# Substitutions in a minibinder against a DUF6318 family protein

A phenylalanine on a helix gave this site a hydrophobic centre, among other aromatic, polar and acidic side chains. The target was a DUF6318 family protein from Micrococcus lylae, possibly a single domain of it, and the binder was a helical minibinder of 63 residues.

Target sequence: MPEEGEASDATSSDADSTEAGGSGDGGSDDGEYVPASEDGPAQNVPKPQMPEEMKEETEDGAKAAVQYWWDTMTYLQRTGDAEPMKAVSAETCTFCNSFADAMSTIYSEGGWHEGSTATVTSAVVWSNEGGETTVTTTVNHEEAKQYHKDGTEDPEGADDAHNDLPWRTVLHFDSDQGTWIVDNTWASGEEQ

Starting binder: MESAVEELEEIYEAMKNHLDRRTLIALDFLIKQVKNNKIDSKSYERAVESFYELYKAYLERKR

Modelled complex:
């Protein structure tokens, strides 16, 4: 007997493809990606993969690391899973850790986030001295919505889309981990 | 007591209409952690320094 009633769950997590229409596919170990909506959080979100370039102590490696870090930001906002971001962020990065903990907390309380895809549109290594590398970027931020557990909107997480918002990121190459680590990042100015 | 919390809240209010939303989320969460005593002293001092640096940069841009 099926359960005509509430079959939704069983399907569970895995795969109901309510049609992962816009899904990415980056090594998912579950079913098809389902975007967030007012009806619930995203499901089967692919975890970002570290590009090989960020494992090299070069300017291109630093730029790739900043792109990856933003991919982990998008992943965090879609899932509440901060581990990929924290793995490439120093404990001294106040923004990194506070934002990650804020998002994880929203998810632990049953809320969720929608949108907020971040796309780096330019990147320049501004300085590279004394073991510190600073990358300046512009980032497009997709419109964001945030929901309480009961599906009502939470305006504290809502945002309009923003294009070419400048961010500055300070990184170092950690030879023990074999990759770049973000030491700090902040929005560094205004768009015109 | 919390005078540090009040100071952080004043900085947040002064800047909230001028900061990126993600930054606001991070700062608001941090203030809540301090108010609930869920932050160790080392992390607290680092966070306060970060707030002051951000505030100084904001004031420089306002001039």
């Amino acid at each position: 007997m099926p359960e005509e009633g509430e079959a939704s769950d069983a399907t569970s997590s895995d795969a109901d493809s309510t049609e992962a229409g816009g899904s990415g596919d980056g090594g998912s170990d579950d079913g098809e990606y389902v975007p967030a909506s007012e009806d619930g959080p995203a499901q089967n979100v692919p975890k970002p993969q570290m590009p090989e370039e960020m494992k090299e102590e070069t300017e291109d490696g630093a730029k790739a690391a900043v792109q990856y870090w933003w991919d982990t930001m998008t992943y965090l906002q879609r899932t509440g899973d901060a581990e990929p971001m924290k793995a490439v962020s120093a404990e001294t990065c106040t923004f990194c850790n506070s934002f990650a903990d804020a998002m994880s907390t929203i998810y632990s309380e049953g809320g969720w986030h929608e949108g907020s895809t971040a796309t780096v549109t330019s990147a320049v290594v501004w300085s590279n001295e004394g073991g510190e590398t600073t990358v300046t970027t512009t980032v497009n931020h997709e419109e964001a919505k945030q929901y309480h557990k009961d599906g009502t909107e939470d305006p504290e997480g809502a945002d309009d889309a923003h294009n070419d918002l400048p961010w500055r990121t300070v990184l170092h190459f950690d030879s023990d981990q074999g990759t770049w680590i973000v030491d700090n990042t902040w929005a560094s100015g205004e768009e015109q | 007591m919390e005078s540090a919390v009040e100071e952080l809240e004043e900085i947040y209010e002064a800047m909230k209409n001028h900061l990126d939303r993600r930054t606001l989320i991070a700062l608001d969460f941090l203030i809540k952690q301090v108010k609930n005593n869920k932050i160790d002293s080392k992390s607290y001092e680092r966070a306060v320094e970060s707030f002051y640096e951000l505030y100084k940069a904001y004031l420089e841009r306002k001039r």

That phenylalanine, target Phe99, lay against binder helix 2. All structures and effects on binding were computed predictions, not measurements. Each step made substitutions in the template, the best binder up to that point.

## Step 1: Arg46→Tyr

Arg46, on binder helix 3, rested against target Thr92. Tyrosine was predicted to weaken binding. It kept that contact and added a backbone hydrogen bond with target Thr94, while binder Arg22 traded its salt bridge to target Asp159 for other contacts. These mixed changes left the cause unclear.

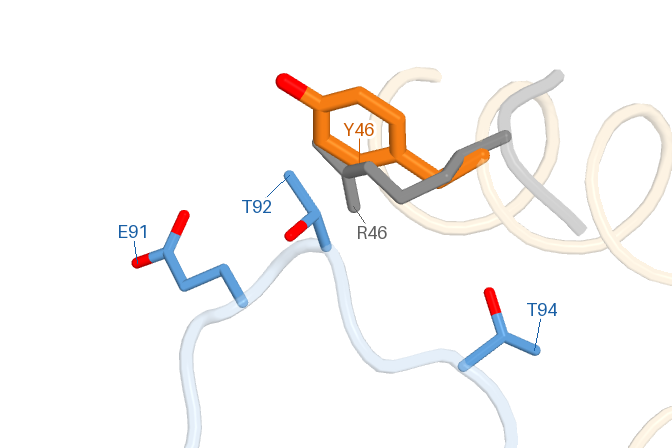
Arg46→Tyr near target Glu91, Thr92 and Thr94, with the old side chain gray, the new one orange and target residues blue. In every panel, a dashed line is a polar contact in that particular model; some don't hold up in repeat predictions, and the text doesn't count them.

## Step 2: Arg22→Ile

Arg22, on binder helix 2, touched target Phe95, Phe99, His141 and Trp167 and paired with Asp159. Isoleucine brought a large predicted loss. The binder could no longer be placed reliably, suggesting that a short, nonpolar side chain lacked the reach and polar tip suited to this pocket.

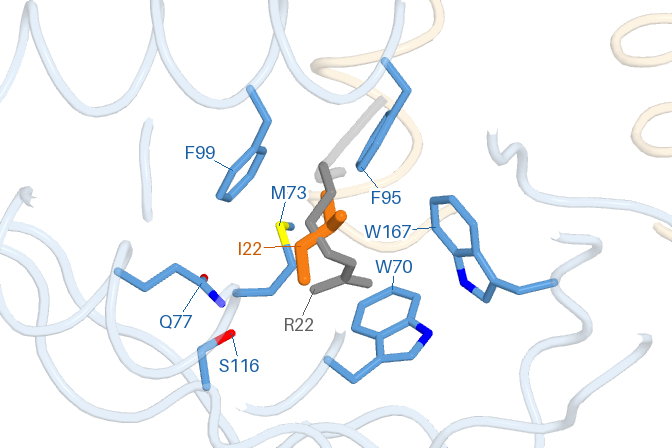
Arg22→Ile among target Phe95, Phe99 and Trp167.

## Step 3: His18→Tyr/Leu24→Arg/Ala57→Ile

The old residues, on binder helices 1, 2 and 3 respectively, had no steady target contact. Predicted affinity was higher, and this design became the template. Only Ile57 reached the target, grazing Trp186. Binder Arg21 exchanged a hydrogen bond to the target Glu156 backbone for bonds to Gln77 and His113, and binder Arg22 left target Asp159 and Trp167. The benefit may have been indirect, and no single substitution could be credited.

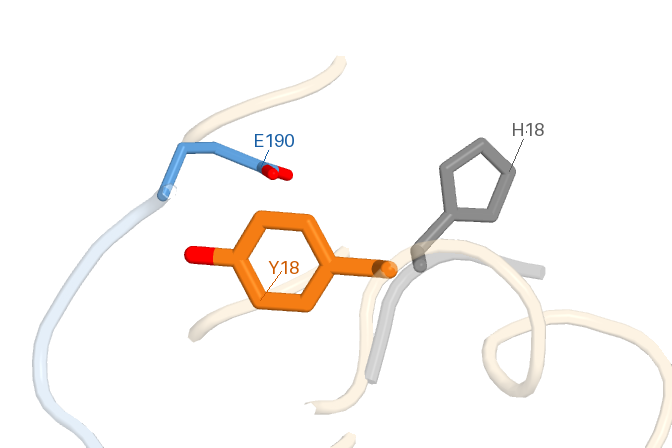
His18→Tyr shown with target Glu190.

## Step 4: Leu54→Gln

Binder Leu54, on helix 3, made no lasting contact with the target. Glutamine was predicted to impair binding. It reached target Trp186, but binder Ser50 lost its hydrogen bond and packing with target Thr94, possibly the more valuable interaction.

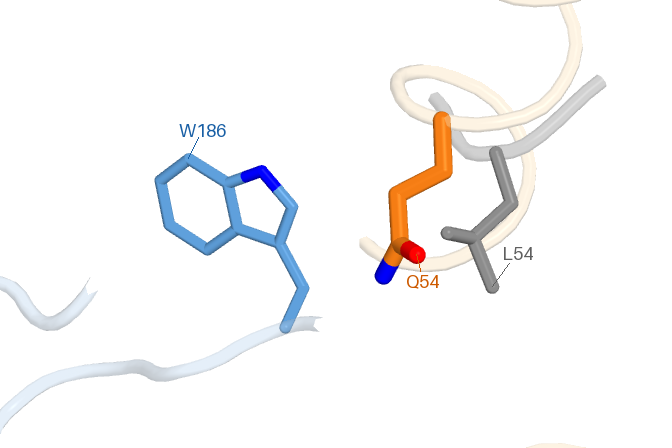
Leu54→Gln beside target Trp186.

## Step 5: Arg24→Phe/Asp28→Asn/Phe29→Tyr

Of these helix 2 residues, only Phe29 steadily touched the target, at Asp101 and Ala102. Predicted affinity was much lower. Tyr29 kept those contacts, and Phe24 and Asn28 brushed target Glu156. Binder Arg21 lost its hold on target Gln77, His113 and Ala144, which may have contributed.

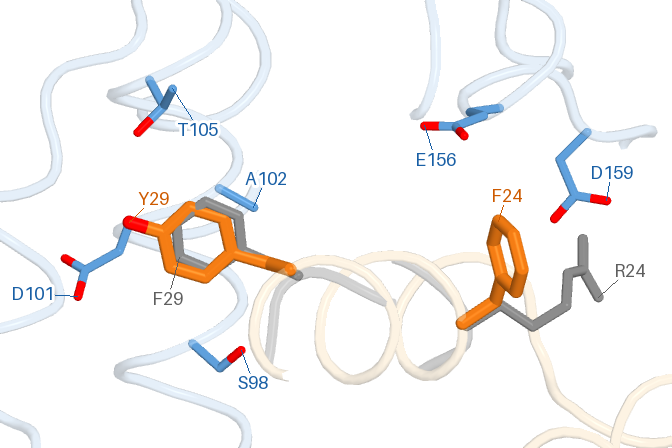
Phe29→Tyr and Arg24→Phe with target Asp101, Ala102 and Glu156.

## Step 6: Lys32→Leu

Binder Lys32, on helix 2, had paired with target Glu156 at the start but had no steady partner in this template. Leucine left predicted binding about the same and was not kept. It found no partner either, so the position probably contributed little.

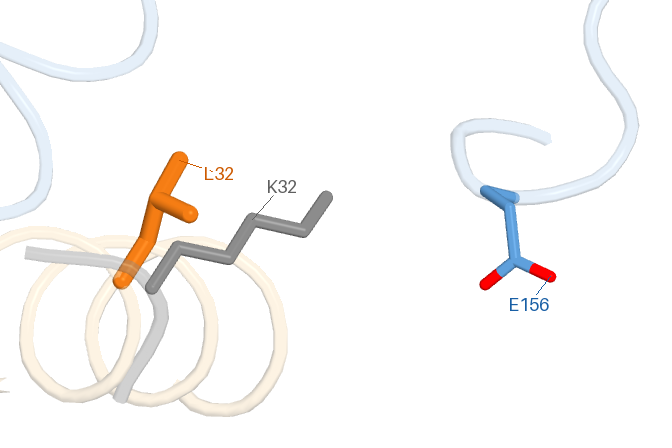
Lys32→Leu shown with target Glu156.

## Step 7: Arg22→Ile/Ala26→Leu/Lys32→Arg

Binder Arg22 now lay among target Trp70, Met73, Phe95 and Phe99, hydrogen bonding to Gln77, Ser116 and His141. Binder Ala26, also on helix 2, sat against target Phe95, Ser98 and Phe99, while binder Lys32 remained free. The substitutions were predicted to weaken binding greatly. No reliable bound arrangement emerged. Ile22 had already fared badly alone, and Leu26 may have added crowding.

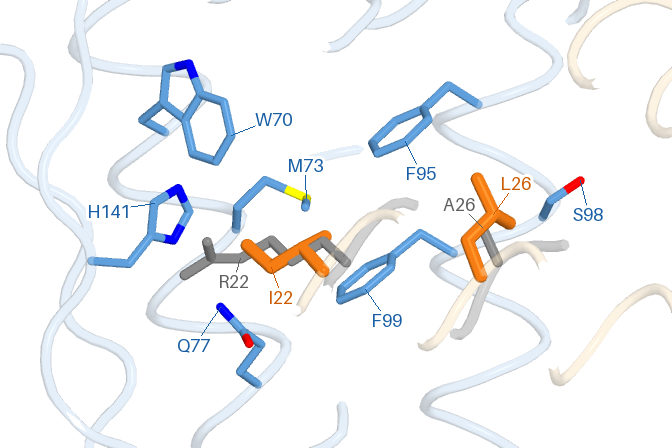
Arg22→Ile and Ala26→Leu with target Gln77, Phe95, Ser98 and Phe99.

## Step 8: Phe29→Leu

The ring of binder Phe29 covered Asp101 and Ala102 on a target helix. With leucine, the predicted loss was large. The binder's placement became uncertain, perhaps because a smaller, branched side chain could not replace a flat aromatic face.

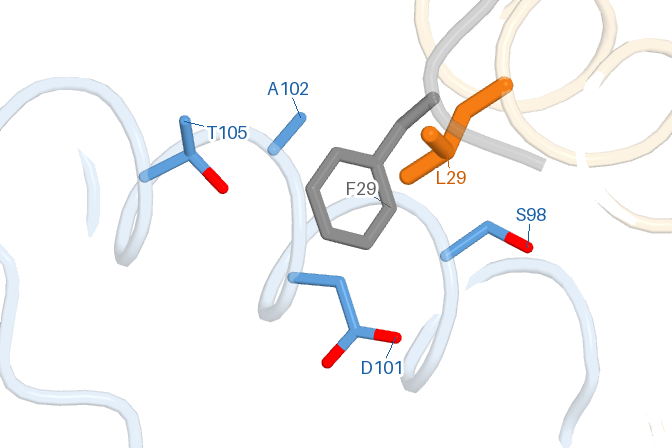
Phe29→Leu near target Ser98, Asp101, Ala102 and Thr105.

## Step 9: Arg46→Lys

Binder Arg46 lay along target loop residues Glu91 and Thr92, hydrogen bonding to the Glu91 backbone. Lysine was predicted to impair binding severely. It lost those contacts and only skimmed target Thr94. Since the charge was unchanged, arginine's broad, hydrogen-donating guanidinium group probably mattered.

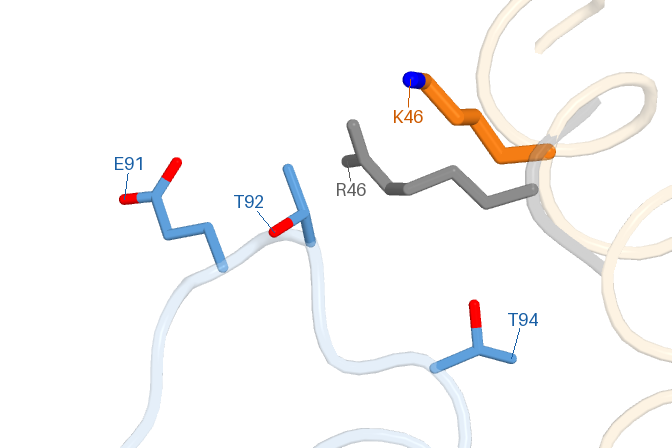
Arg46→Lys beside target Glu91, Thr92 and Thr94.

## Step 10: Leu30→Ala

Leu30, on binder helix 2, leaned on target Ser98. Predicted affinity was far lower with alanine. Its methyl group hardly reached that serine, likely leaving a gap between the helices that closer contact of binder Ile57 with target Trp186 did not offset.

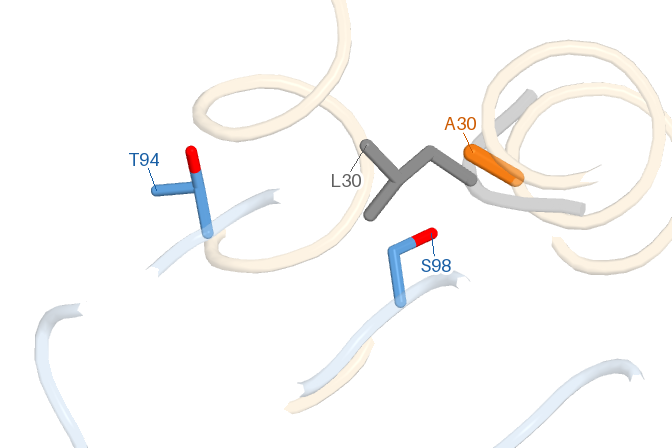
Leu30→Ala near target Thr94 and Ser98.

## Step 11: Arg61→Glu

Near the end of binder helix 3, Arg61 hydrogen bonded to the backbone of target Ser188. Reversing the charge gave a predicted loss. The bond disappeared, and the new carboxylate sat close to target Glu190, where repulsion was likely.

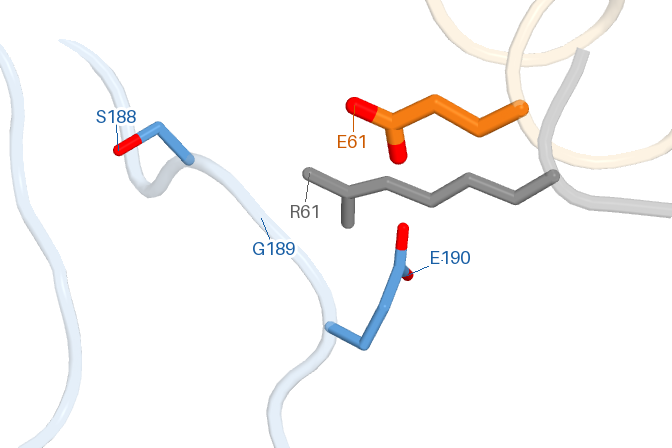
Arg61→Glu with target Ser188, Gly189 and Glu190.

## Step 12: Tyr18→Glu/Arg22→Tyr/Arg24→Met

Binder Tyr18 and Arg24 had no steady partners, whereas Arg22 bonded to target Gln77, Ser116 and His141. This combination was predicted to weaken binding sharply. The modelled complex was too uncertain to read. A rigid ring at position 22 may have fitted the pocket poorly, though its effect was not isolated.

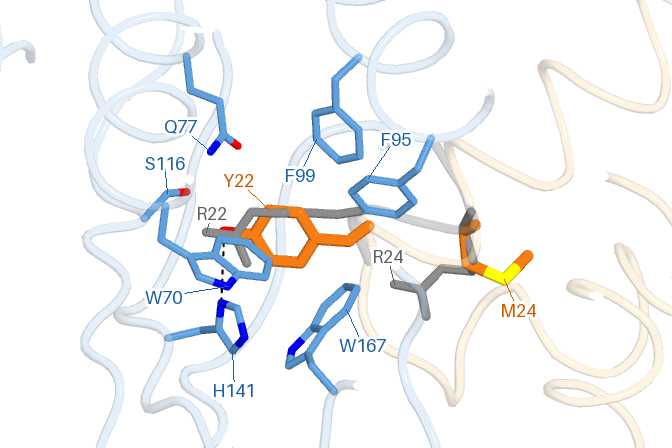
Arg22→Tyr and Arg24→Met with target Gln77, Phe99, Ser116 and His141.

## Step 13: Glu53→Gln

Glu53, on binder helix 3, made no lasting contact with the target. Glutamine was predicted to strengthen binding and was carried into the template. It settled against target Trp186. A neutral amide probably suited the indole ring, and this acidic target, better than a carboxylate did.

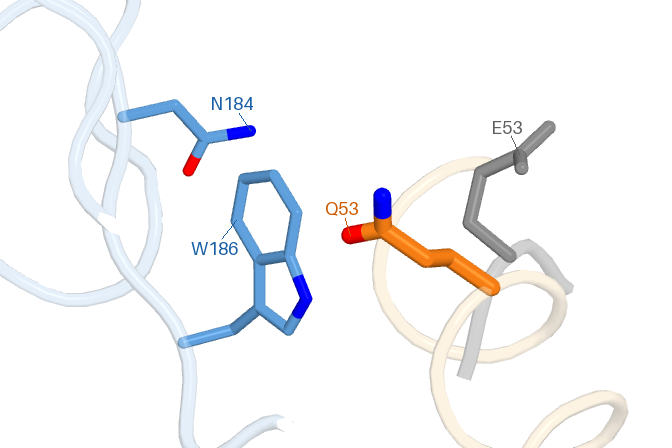
Glu53→Gln near target Asn184 and Trp186.

## Step 14: Thr23→Lys/Phe29→Tyr/Leu54→Gln

In the binder, Thr23 on helix 2 grazed target Phe95, Trp167 and Ala187; Phe29 covered target Asp101 and Ala102; and Leu54 brushed target Trp186 and Ala187. A large predicted loss followed. Lys23 met target Phe95 and Trp186, Tyr29 kept its partners, and Gln54 had none. Binder Ala26 lost its backbone hydrogen bond to target Ser98. Gln54 had been unfavorable alone, but the blame here could not be divided.

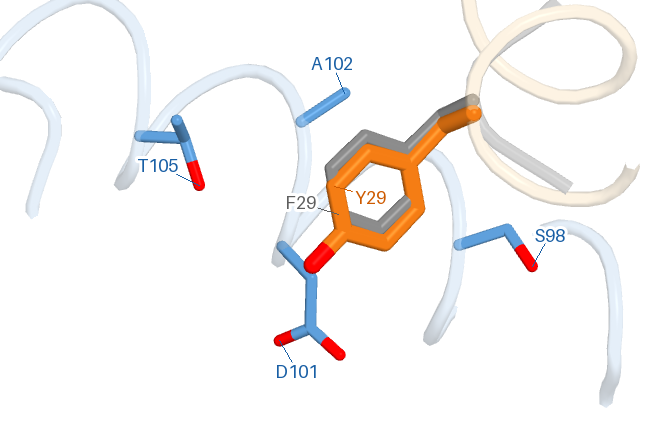
Phe29→Tyr beside target Ser98, Asp101 and Ala102.

## Step 15: Arg22→Glu/Thr23→Ile/Ser41→Ala

Binder Arg22 filled its pocket, Thr23 lightly touched target Phe95, Trp167 and Ala187, and binder Ser41 on helix 3 had no steady contact. Predicted affinity was lower. Both Glu22 and Ile23 lay against target Phe95 and Trp167. Glu22 lost the bonds to target Gln77 and Ser116 but kept one to His141, which may explain why the loss was milder than in designs carrying Ile22 or Tyr22.

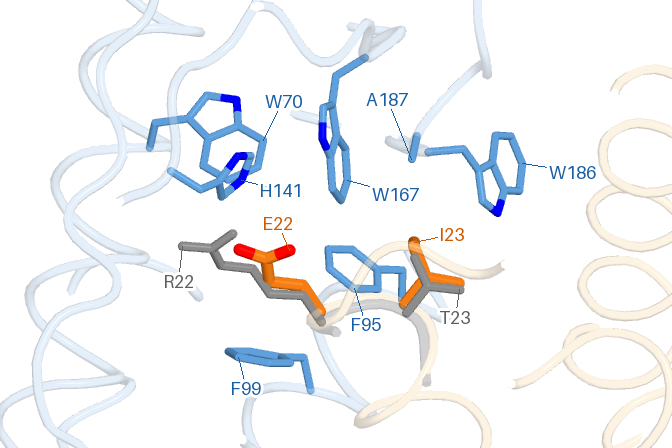
Arg22→Glu and Thr23→Ile among target Phe95, Phe99, His141 and Trp167.

## Step 16: Arg21→Asp/Arg46→Tyr/Ile57→Met

In the binder, Arg21 on helix 2 hydrogen bonded to target Gln77, His113 and Ser116; Arg46 held the target Glu91 backbone; and Ile57 skimmed target Trp186 through Ser188. These substitutions were predicted to impair binding greatly. No dependable placement remained. Asp21 was probably too short for arginine's bonds and may have repelled target Asp159, while Tyr46 had already been unfavorable alone.

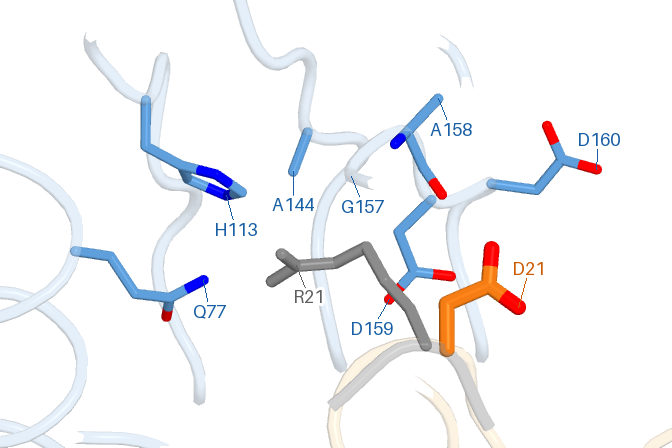
Arg21→Asp with target Gln77, His113, Ala144 and Asp159.

## Step 17: Ser50→Asp

Ser50, on binder helix 3, touched and hydrogen bonded to target Thr94. Aspartate produced a predicted loss. It kept that bond and added one to target Asn184, but binder Leu30 came away from target Thr94 and Ser98. Lost packing and added negative charge may have outweighed the new bond.

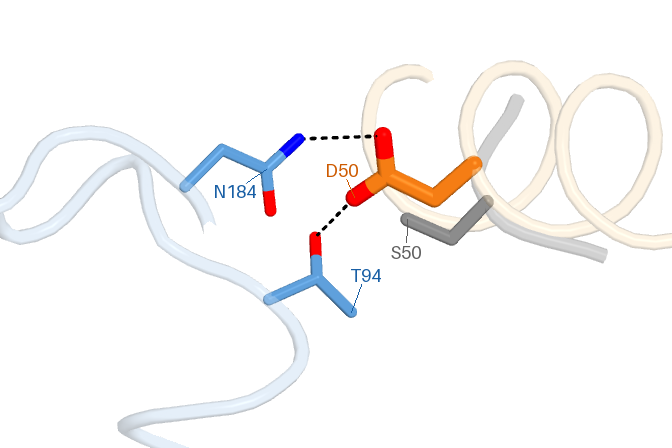
Ser50→Asp near target Thr94 and Asn184.

## Step 18: Arg24→Lys/Ala26→Glu/Gln53→Ile

In the binder, Arg24 grazed target Glu156 and Ala158; Ala26 nestled against target Phe95, Ser98 and Phe99; and Gln53 rested on target Trp186. Predicted affinity was much lower. The binder had no well-defined position. A charged side chain in alanine's tight space was a plausible cause, although Glu26 was never tried alone.

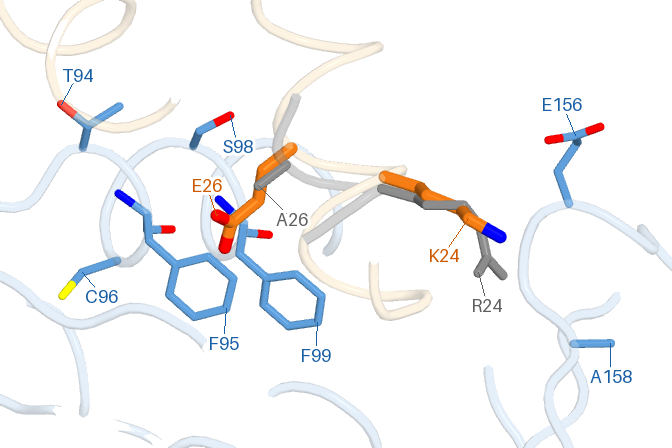
Ala26→Glu and Arg24→Lys, laid onto the earlier design's pose, with target Phe95, Ser98, Phe99 and Glu156.

## The resulting design

The best design came from step 13 and carried His18→Tyr/Leu24→Arg/Glu53→Gln/Ala57→Ile. Its interface was modelled with confidence, and its predicted affinity was far higher than at the start.

Final binder: MESAVEELEEIYEAMKNYLDRRTRIALDFLIKQVKNNKIDSKSYERAVESFYQLYKIYLERKR

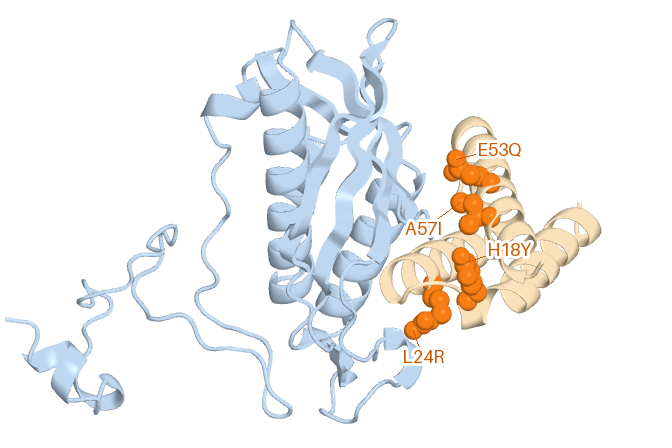
The whole final complex, with the target pale blue, the binder pale orange and side chains that differ from the start as orange spheres.

## What this target wants from a binder

The predictions favored an interface built on binder helix 2. Arg22 reached past target Phe95 and Phe99 to polar partners, and binder Arg21 bonded to target Gln77, His113 and Ser116. Along the target helix, the preferred binder residues were a small Ala26, an aromatic Phe29 and a bulky aliphatic Leu30. Positions 21 and 26 were changed only in combinations, so their preferences were less certain.

On binder helix 3, the predictions favored arginine at 46 for the target Glu91 backbone, serine at 50 for target Thr94, neutral glutamine at 53 against target Trp186, and leucine over glutamine at 54. They disfavored replacing binder Arg22 or Arg46, shrinking positions 29 or 30, and placing acids at 50 or 61. A new contact gave no predicted gain when it came at the cost of those around target Thr94 and Ser98.